The starting design is an 88-residue minibinder, modelled against a peroxisomal trans-2-enoyl-CoA reductase from Thermomonosporaceae. The target sequence may represent a single domain of the enzyme.

Target: MTDFSFRRGTAMVIGGGDPAVQAIASRFVQLGSMVTVLGELPPCPAGIPDITPELHTCVLVLRPGTPHPRAVAELVSATLPRLRRTRGSAVVVTSAVRDRERDLELDDLVRSVAAAERTHGVRVNRVTVGSLSDELPVEDESPWPPLYGTVDDVAEAVCFLASDRAGFISGQHLGVDGGLGLSHAS

Starting design: SRGKLIVVRVRPKGDYDGIDITFEERRNDDGELQLVVRFRPTDPDDDDKIKTETYVIDLDDDGDEKTEDLKDPLDREYELTARAVDVD

Predicted starting complex, target first:
């Protein structure tokens, strides 16, 4: 018996060719999930194909760049009916956002959806991704010495938030950035 | 791809450890869409011991689903389906 508390079922990872998509999908496969990966998915496609009868986890990898909150809302909303059937979860993955207003808009969106889905048992959380070694060179805009993570660091965090071990965590924002976000908050 | 979304579904046939699976879209010389599936050791220290396995799957423009039984370098089985879907 494994200790990771994953429900047997399906995960969908949306985000095209982003290396984090590959790491996240691979991690779900290793944990015994049936995984659907959507390749070159535009940020706001109408209607995500219903290619699985049940969806326990949806991961939206919306990087590089900063997605418009309306596009994120449309993508999340497209997955909610299937997630409600399983009382599953969604994880929205973005790059760290220096535009404070946009960052707050994305957090407000995730909180609003999580609050609306509370009675349906669907959890919704956000992950922001800091500097990754596979994305070198990175301009040093922080006063702190550079720290780099890997796509595997992102995959571990996403899989945790999707798992039953995070069953009491919803509407939250987890920075996966080695603490870099703290240097910009000053 | 222009107006196409590649949808890949992978079902491992057991609890499998130590091997990563990756997906890459490309087009061949005739412009036809292909899905490249690679199995690699998770631990880079194992790169010398476990060879990468690579599969290339041709996708139909008409959206037909392709189903393949694939094996990783440790001879463990996965069912993979893939298709190209029109994006509105």
């Amino acid at each position: 018996m494994t200790d990771f508390s994953f429900r047997r079922g399906t995960a969908m990872v949306i985000g095209g060719g982003d290396p984090a998509v590959q790491a996240i999908a691979s991690r779900f496969v290793q944990l015994g999930s049936m995984v659907t990966v959507l390749g070159e998915l535009p940020p706001c496609p109408a209607g995500i194909p219903d290619i699985t009868p049940e969806l326990h986890t949806c991961v939206l990898v919306l990087r590089p760049g900063t997605p418009h909150p309306r596009a994120v809302a449309e993508l999340v909303s497209a997955t909610l009916p299937r997630l409600r059937r399983t009382r599953g979860s969604a994880v929205v993955v973005t790059s760290a956002v220096r535009d404070r207003e946009r960052d707050l808009e994305l957090d407000d969106l995730v909180r609003s959806v999580a609050a609306a889905e509370r009675t349906h048992g669907v959890r919704v959380n956000r992950v922001t991704v800091g500097s990754l070694s596979d994305e070198l060179p990175v301009e040093d805009e922080s006063p702190w010495p550079p720290l780099y993570g890997t796509v595997d660091d992102v995959a571990e965090a996403v899989c945790f938030l999707a798992s039953d071990r995070a069953g009491f965590i919803s509407g939250q924002h987890l920075g996966v950035d080695g603490g870099l976000g703290l240097s910009h908050a000053s | 791809s222009r107006g196409k979304l590649i949808v890949v579904r992978v079902r491992p046939k057991g609890d499998y450890d130590g091997i990563d699976i990756t997906f890459e879209e490309r087009r061949n010389d005739d412009g036809e869409l292909q899905l490249v599936v690679r199995f690699r050791p998770t631990d880079p220290d194992d790169d010398d011991k476990i060879k990468t396995e690579t599969y290339v799957i041709d996708l139909d423009d008409d959206g037909d689903e392709k189903t393949e039984d694939l094996k990783d370098p440790l001879d463990r089985e996965y069912e993979l389906t893939a298709r190209a879907v029109d994006v509105d």

The binder's first strand pairs with a strand of the target, its I6, V8 and V10 forming backbone hydrogen bonds with target G39, V37 and V35. Its second strand lies along a target helix, hydrogen-bonding to Q22, S26 and Q30. Binder V10, P12, I21 and Y78 gather around V29 of the same helix. All structures and binding effects described here, however reasonable they look, are computed and have not been measured.

## Mutant 1: D15E

D15E is predicted to strengthen binding. In this binder loop, aspartate only grazes target L31 and G32. Glutamate keeps the negative charge but is one methylene longer, and it forms a salt bridge with target R8 while resting against L31. The added reach probably accounts for the gain. This mutant becomes the baseline, the best design so far and the one on which further mutations are made.

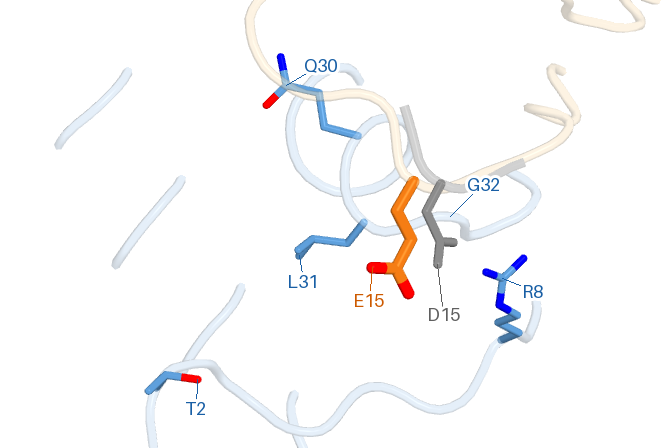
D15E, with the old side chain in gray, the new one in orange and target residues, including R8, L31 and G32, in blue. Each close-up shows one of several predicted models, with close polar atoms joined by dashes; the description keeps to bonds found in a majority of the models.

## Mutant 2: F23T

Predicted binding weakens with F23T. On the binder's second strand, phenylalanine lies against target V37 and bonds to target Q22 through its backbone. Threonine keeps that bond and adds a side-chain hydrogen bond to Q22, but gives up V37, while binder I21 loses its packing against target S26. The new polar contact apparently does not repay the lost packing, and F23 stays.

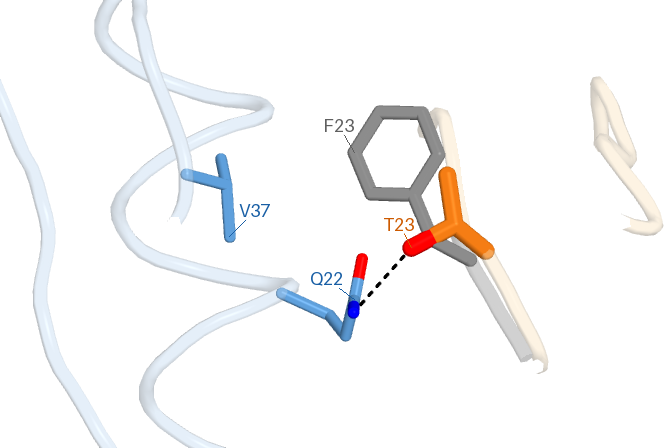
F23T beside target Q22 and V37.

## Mutant 3: K4M

K4M leaves predicted binding about the same. The lysine, early in the first strand, merely brushes target E40, and methionine finds no lasting partner. Opposite charges so loosely associated seem to contribute little. The baseline keeps K4.

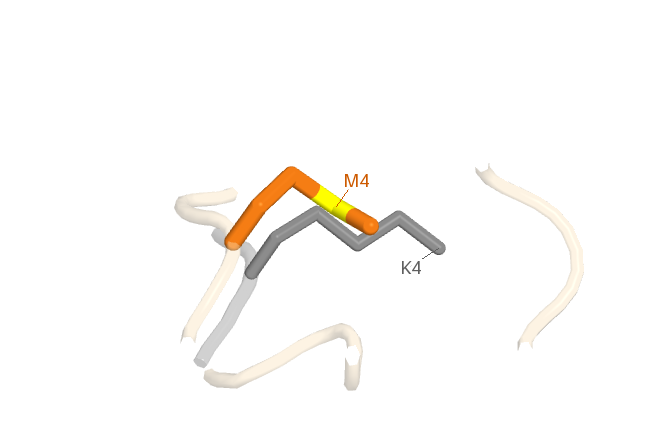
K4M, with no target residue near enough to show.

## Mutant 4: V10S

V10S is predicted to weaken binding greatly. The first-strand valine both pairs with the backbone of target V35 and presses its side chain against target V29. With serine, the binder cannot be placed reliably on the target, so its new contacts are unknown. A small polar side chain is probably a poor substitute in the nonpolar cluster around V29, and the mutation is dropped.

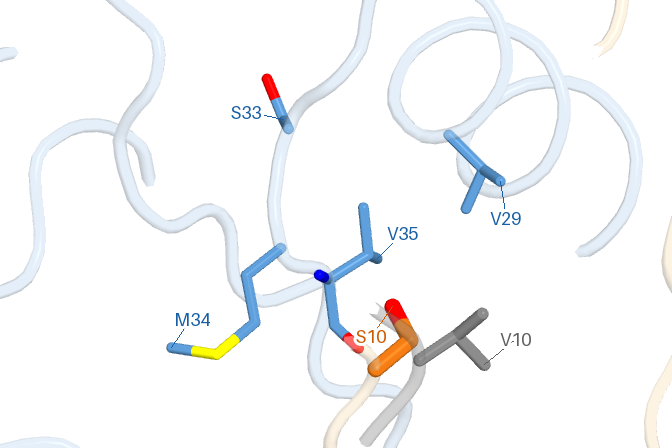
V10S superimposed on the baseline's pose, near target V29, S33, M34 and V35.

## Mutant 5: R9M+E15D

Together, R9M+E15D are expected to weaken binding. On the first strand, R9 lies against target M34, whereas methionine only skims target V35, T36 and I51. The return to aspartate at binder position 15 removes the salt bridge to target R8 and the contact with L31. Elsewhere, binder V7 gains target P49 and binder P12 loses target S33. The result agrees with the earlier benefit of glutamate, but the share due to R9M cannot be separated out. Neither mutation is kept.

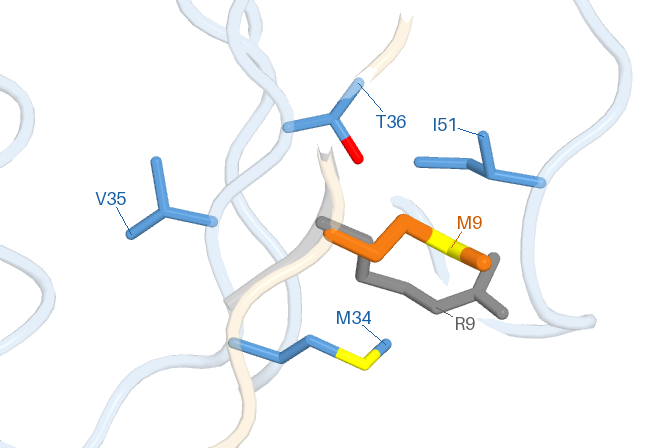
R9M among target M34, V35, T36 and I51.

## Mutant 6: L5Q+V8I

The pair L5Q+V8I strengthens predicted binding. Both mutations lie in the first strand. L5 rests against target L38, E40 and P49, while glutamine instead hydrogen-bonds to the backbone of target G39 and E40, a natural role for an amide beside a loop. Isoleucine at binder position 8 preserves the backbone pairing with target V37. Binder V87 gains contact with target E40, and binder I6 loses its backbone bond to G39. The glutamine bonds may explain the gain, but neither mutation is tested alone. Both join E15 in the new baseline.

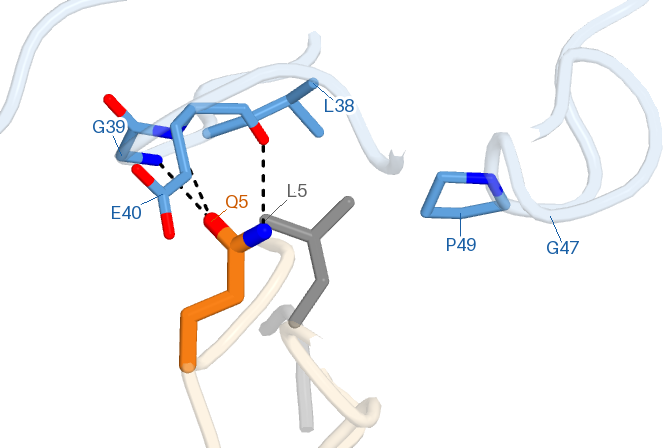
L5Q with target L38, G39, E40 and P49.

## Mutant 7: R11H+Y16E

R11H+Y16E is predicted to weaken binding. Histidine on the first strand touches target M34 as arginine does, and glutamate in the following loop retains tyrosine's backbone bond to target Q30. The visible loss is next door, where binder E15 leaves target L31. Adjacent negative charges might disturb the loop, although either mutation could be responsible. The baseline stands.

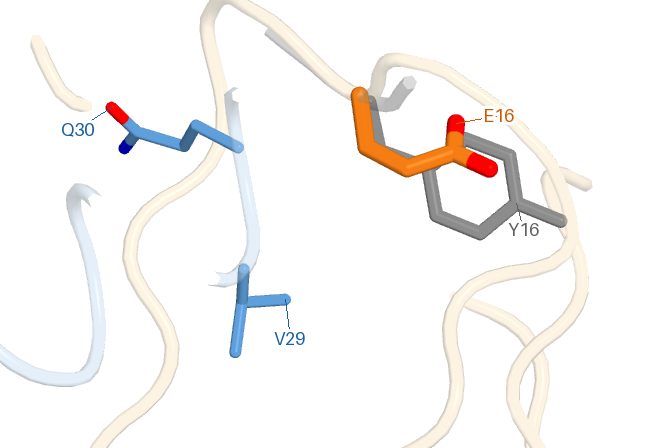
Y16E next to target V29 and Q30.

## Mutant 8: S1A+D20T

With S1A+D20T, computed binding is essentially unchanged. Neither serine nor alanine at the binder's N-terminus holds a contact with the target. On the second strand, D20 lies against target S26 and hydrogen-bonds to Q30, but sits near the like charge of target D152. Threonine makes only glancing contact with S26 and Q30, so relief from repulsion may offset the lost interactions. The pair is not carried forward.

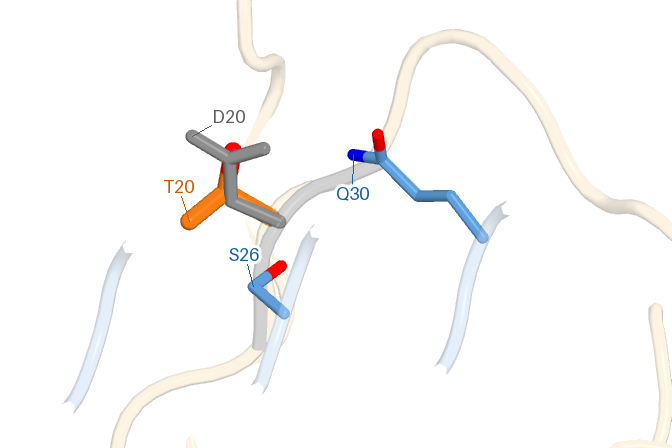
D20T alongside target S26 and Q30.

## Mutant 9: P41V

P41V weakens binding in the prediction. Neither residue at this third-strand position engages the target steadily, so the effect is presumably indirect. Binder E15 loses target L31, and binder D20 loses both its packing against S26 and its hydrogen bond to Q30, although binder I19 gains packing against Q30. Proline's rigid ring may help hold the surface that faces the target helix. P41 is retained.

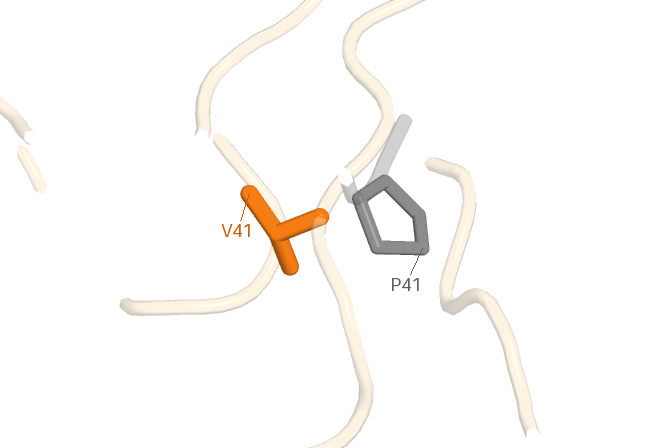
P41V, with no target residue within drawing range.

## Mutant 10: D20N

No appreciable change in binding is predicted for D20N. Asparagine keeps aspartate's contact with target S26 and hydrogen bond to Q30 while removing the negative charge near target D152. Binder I21, however, no longer packs against S26. Either the repulsion is minor or the two changes cancel, and the baseline keeps D20.

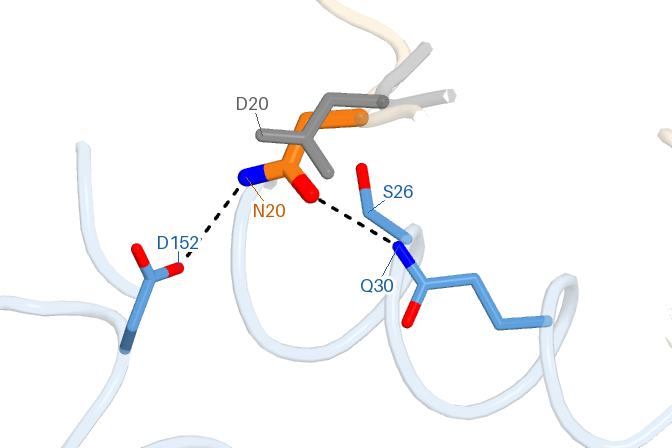
D20N with target S26, Q30 and D152.

## Mutant 11: Y16H

Y16H is predicted to bind about as well as the baseline. Both residues bond to target Q30 backbone to backbone, an interaction that needs no particular side chain. Binder D17 gains a salt bridge to target R27, while binder D20 slips off target S26. The exchange brings no evident net benefit, and Y16 stays.

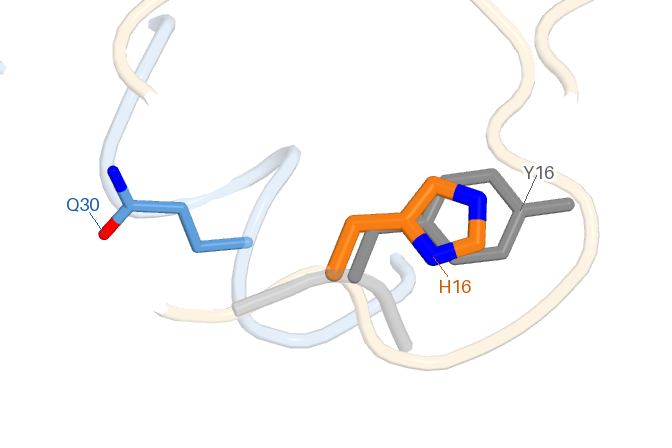
Y16H near target Q30.

## Mutant 12: P12Y

P12Y sharply weakens predicted binding. Proline, late in the first strand, nestles against target V29, G32 and S33, where the helix gives way to a loop. The tyrosine mutant has no dependable bound arrangement. Its large ring probably cannot fit this close approach, and the loss of proline's backbone constraint may add to the cost. The mutation is discarded.

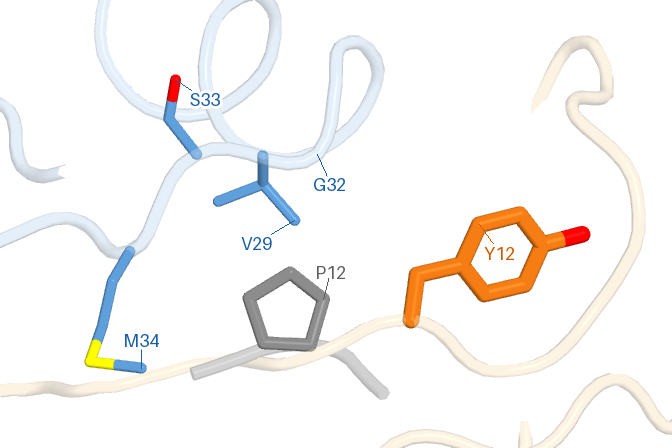
P12Y overlaid on the baseline's pose, with target V29, G32, S33 and M34.

## Mutant 13: E65I

A large weakening of binding is predicted for E65I. Neither glutamate nor isoleucine in this binder loop makes lasting contact with the target. Binder I6 recovers its backbone bond to target G39 and binder V87 loses target E40, but these shifts do not explain so large an effect. A change in the binder's own fold is one possibility. E65 remains.

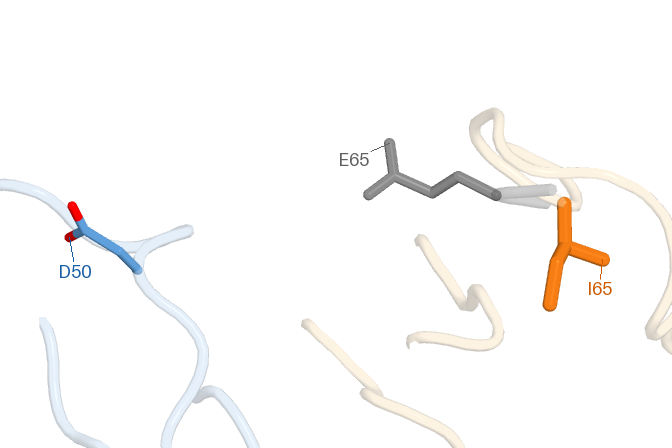
E65I and target D50.

## Mutant 14: I19H

I19H is expected to weaken binding. Isoleucine and histidine at this second-strand position make the same backbone hydrogen bond to target Q30, so the contacts offer no explanation. The β-branched, nonpolar isoleucine may support the strand better, and it stays in the baseline.

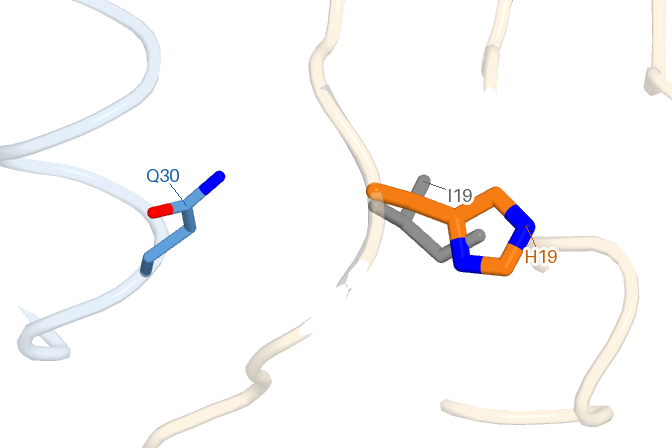
I19H beside target Q30.

## Mutant 15: V10A

Modelled binding is much weaker with V10A. Alanine preserves the backbone pairing with target V35 but no longer reaches target V29. Binder D20 also draws away from target S26 and D152, and binder V87 from target E40. Since nonpolar alanine and polar serine both fare badly, the likely common cause is the loss of valine's bulk against V29. V10 is kept.

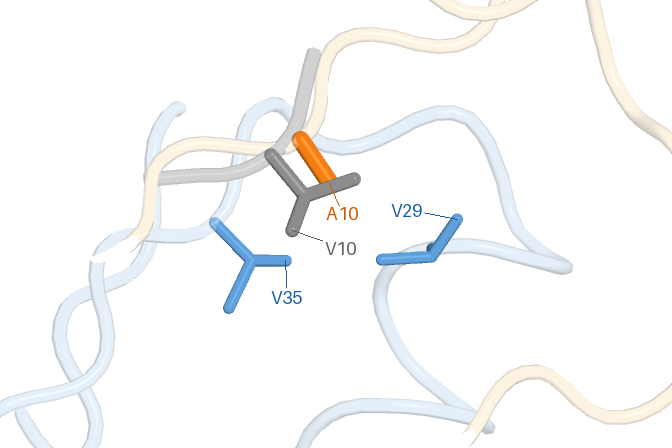
V10A with target V29 and V35.

## The resulting design

The best design is mutant 6, which carries L5Q+V8I+D15E and is predicted to bind far more strongly than the starting design.

Final design: SRGKQIVIRVRPKGEYDGIDITFEERRNDDGELQLVVRFRPTDPDDDDKIKTETYVIDLDDDGDEKTEDLKDPLDREYELTARAVDVD

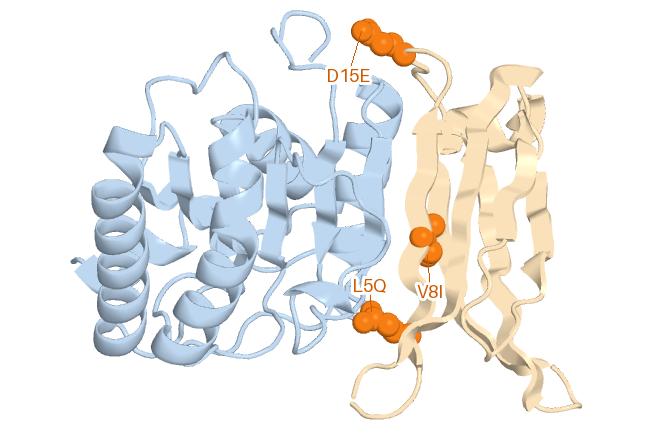
The whole final complex, with the target in pale blue, the binder in pale orange and the side chains from L5Q+V8I+D15E as orange spheres.

## What the target wants from a binder

The predictions favor a binder that pairs one strand with target V35 and V37 and lays another along the helix bearing Q22, S26 and Q30. Between them, binder V10, P12, I21 and Y78 form a nonpolar cluster around target V29. Fit appears critical here: position 10 does far better with valine than with smaller residues, and position 12 with compact proline than with tyrosine. At binder position 23, phenylalanine is preferred to threonine despite the latter's extra hydrogen bond.

At the edges, the predictions favor polar side chains long enough to reach a partner. Glutamate at binder position 15 can reach target R8 and L31, although only the L31 contact persists in the final model. Glutamine at position 5 bonds to the backbone of target G39 and E40 and is favored in combination with isoleucine at position 8. The changes tried at binder positions 1, 4 and 20, and histidine at 16, make little predicted difference.

The changes to avoid are chiefly shrinking binder V10, crowding position 12 and replacing E65 with isoleucine. P41V and I19H also weaken predicted binding, as do the pairs R9M+E15D and R11H+Y16E. As binder P41 and E65 show, a residue with no steady target contact is not necessarily free to change.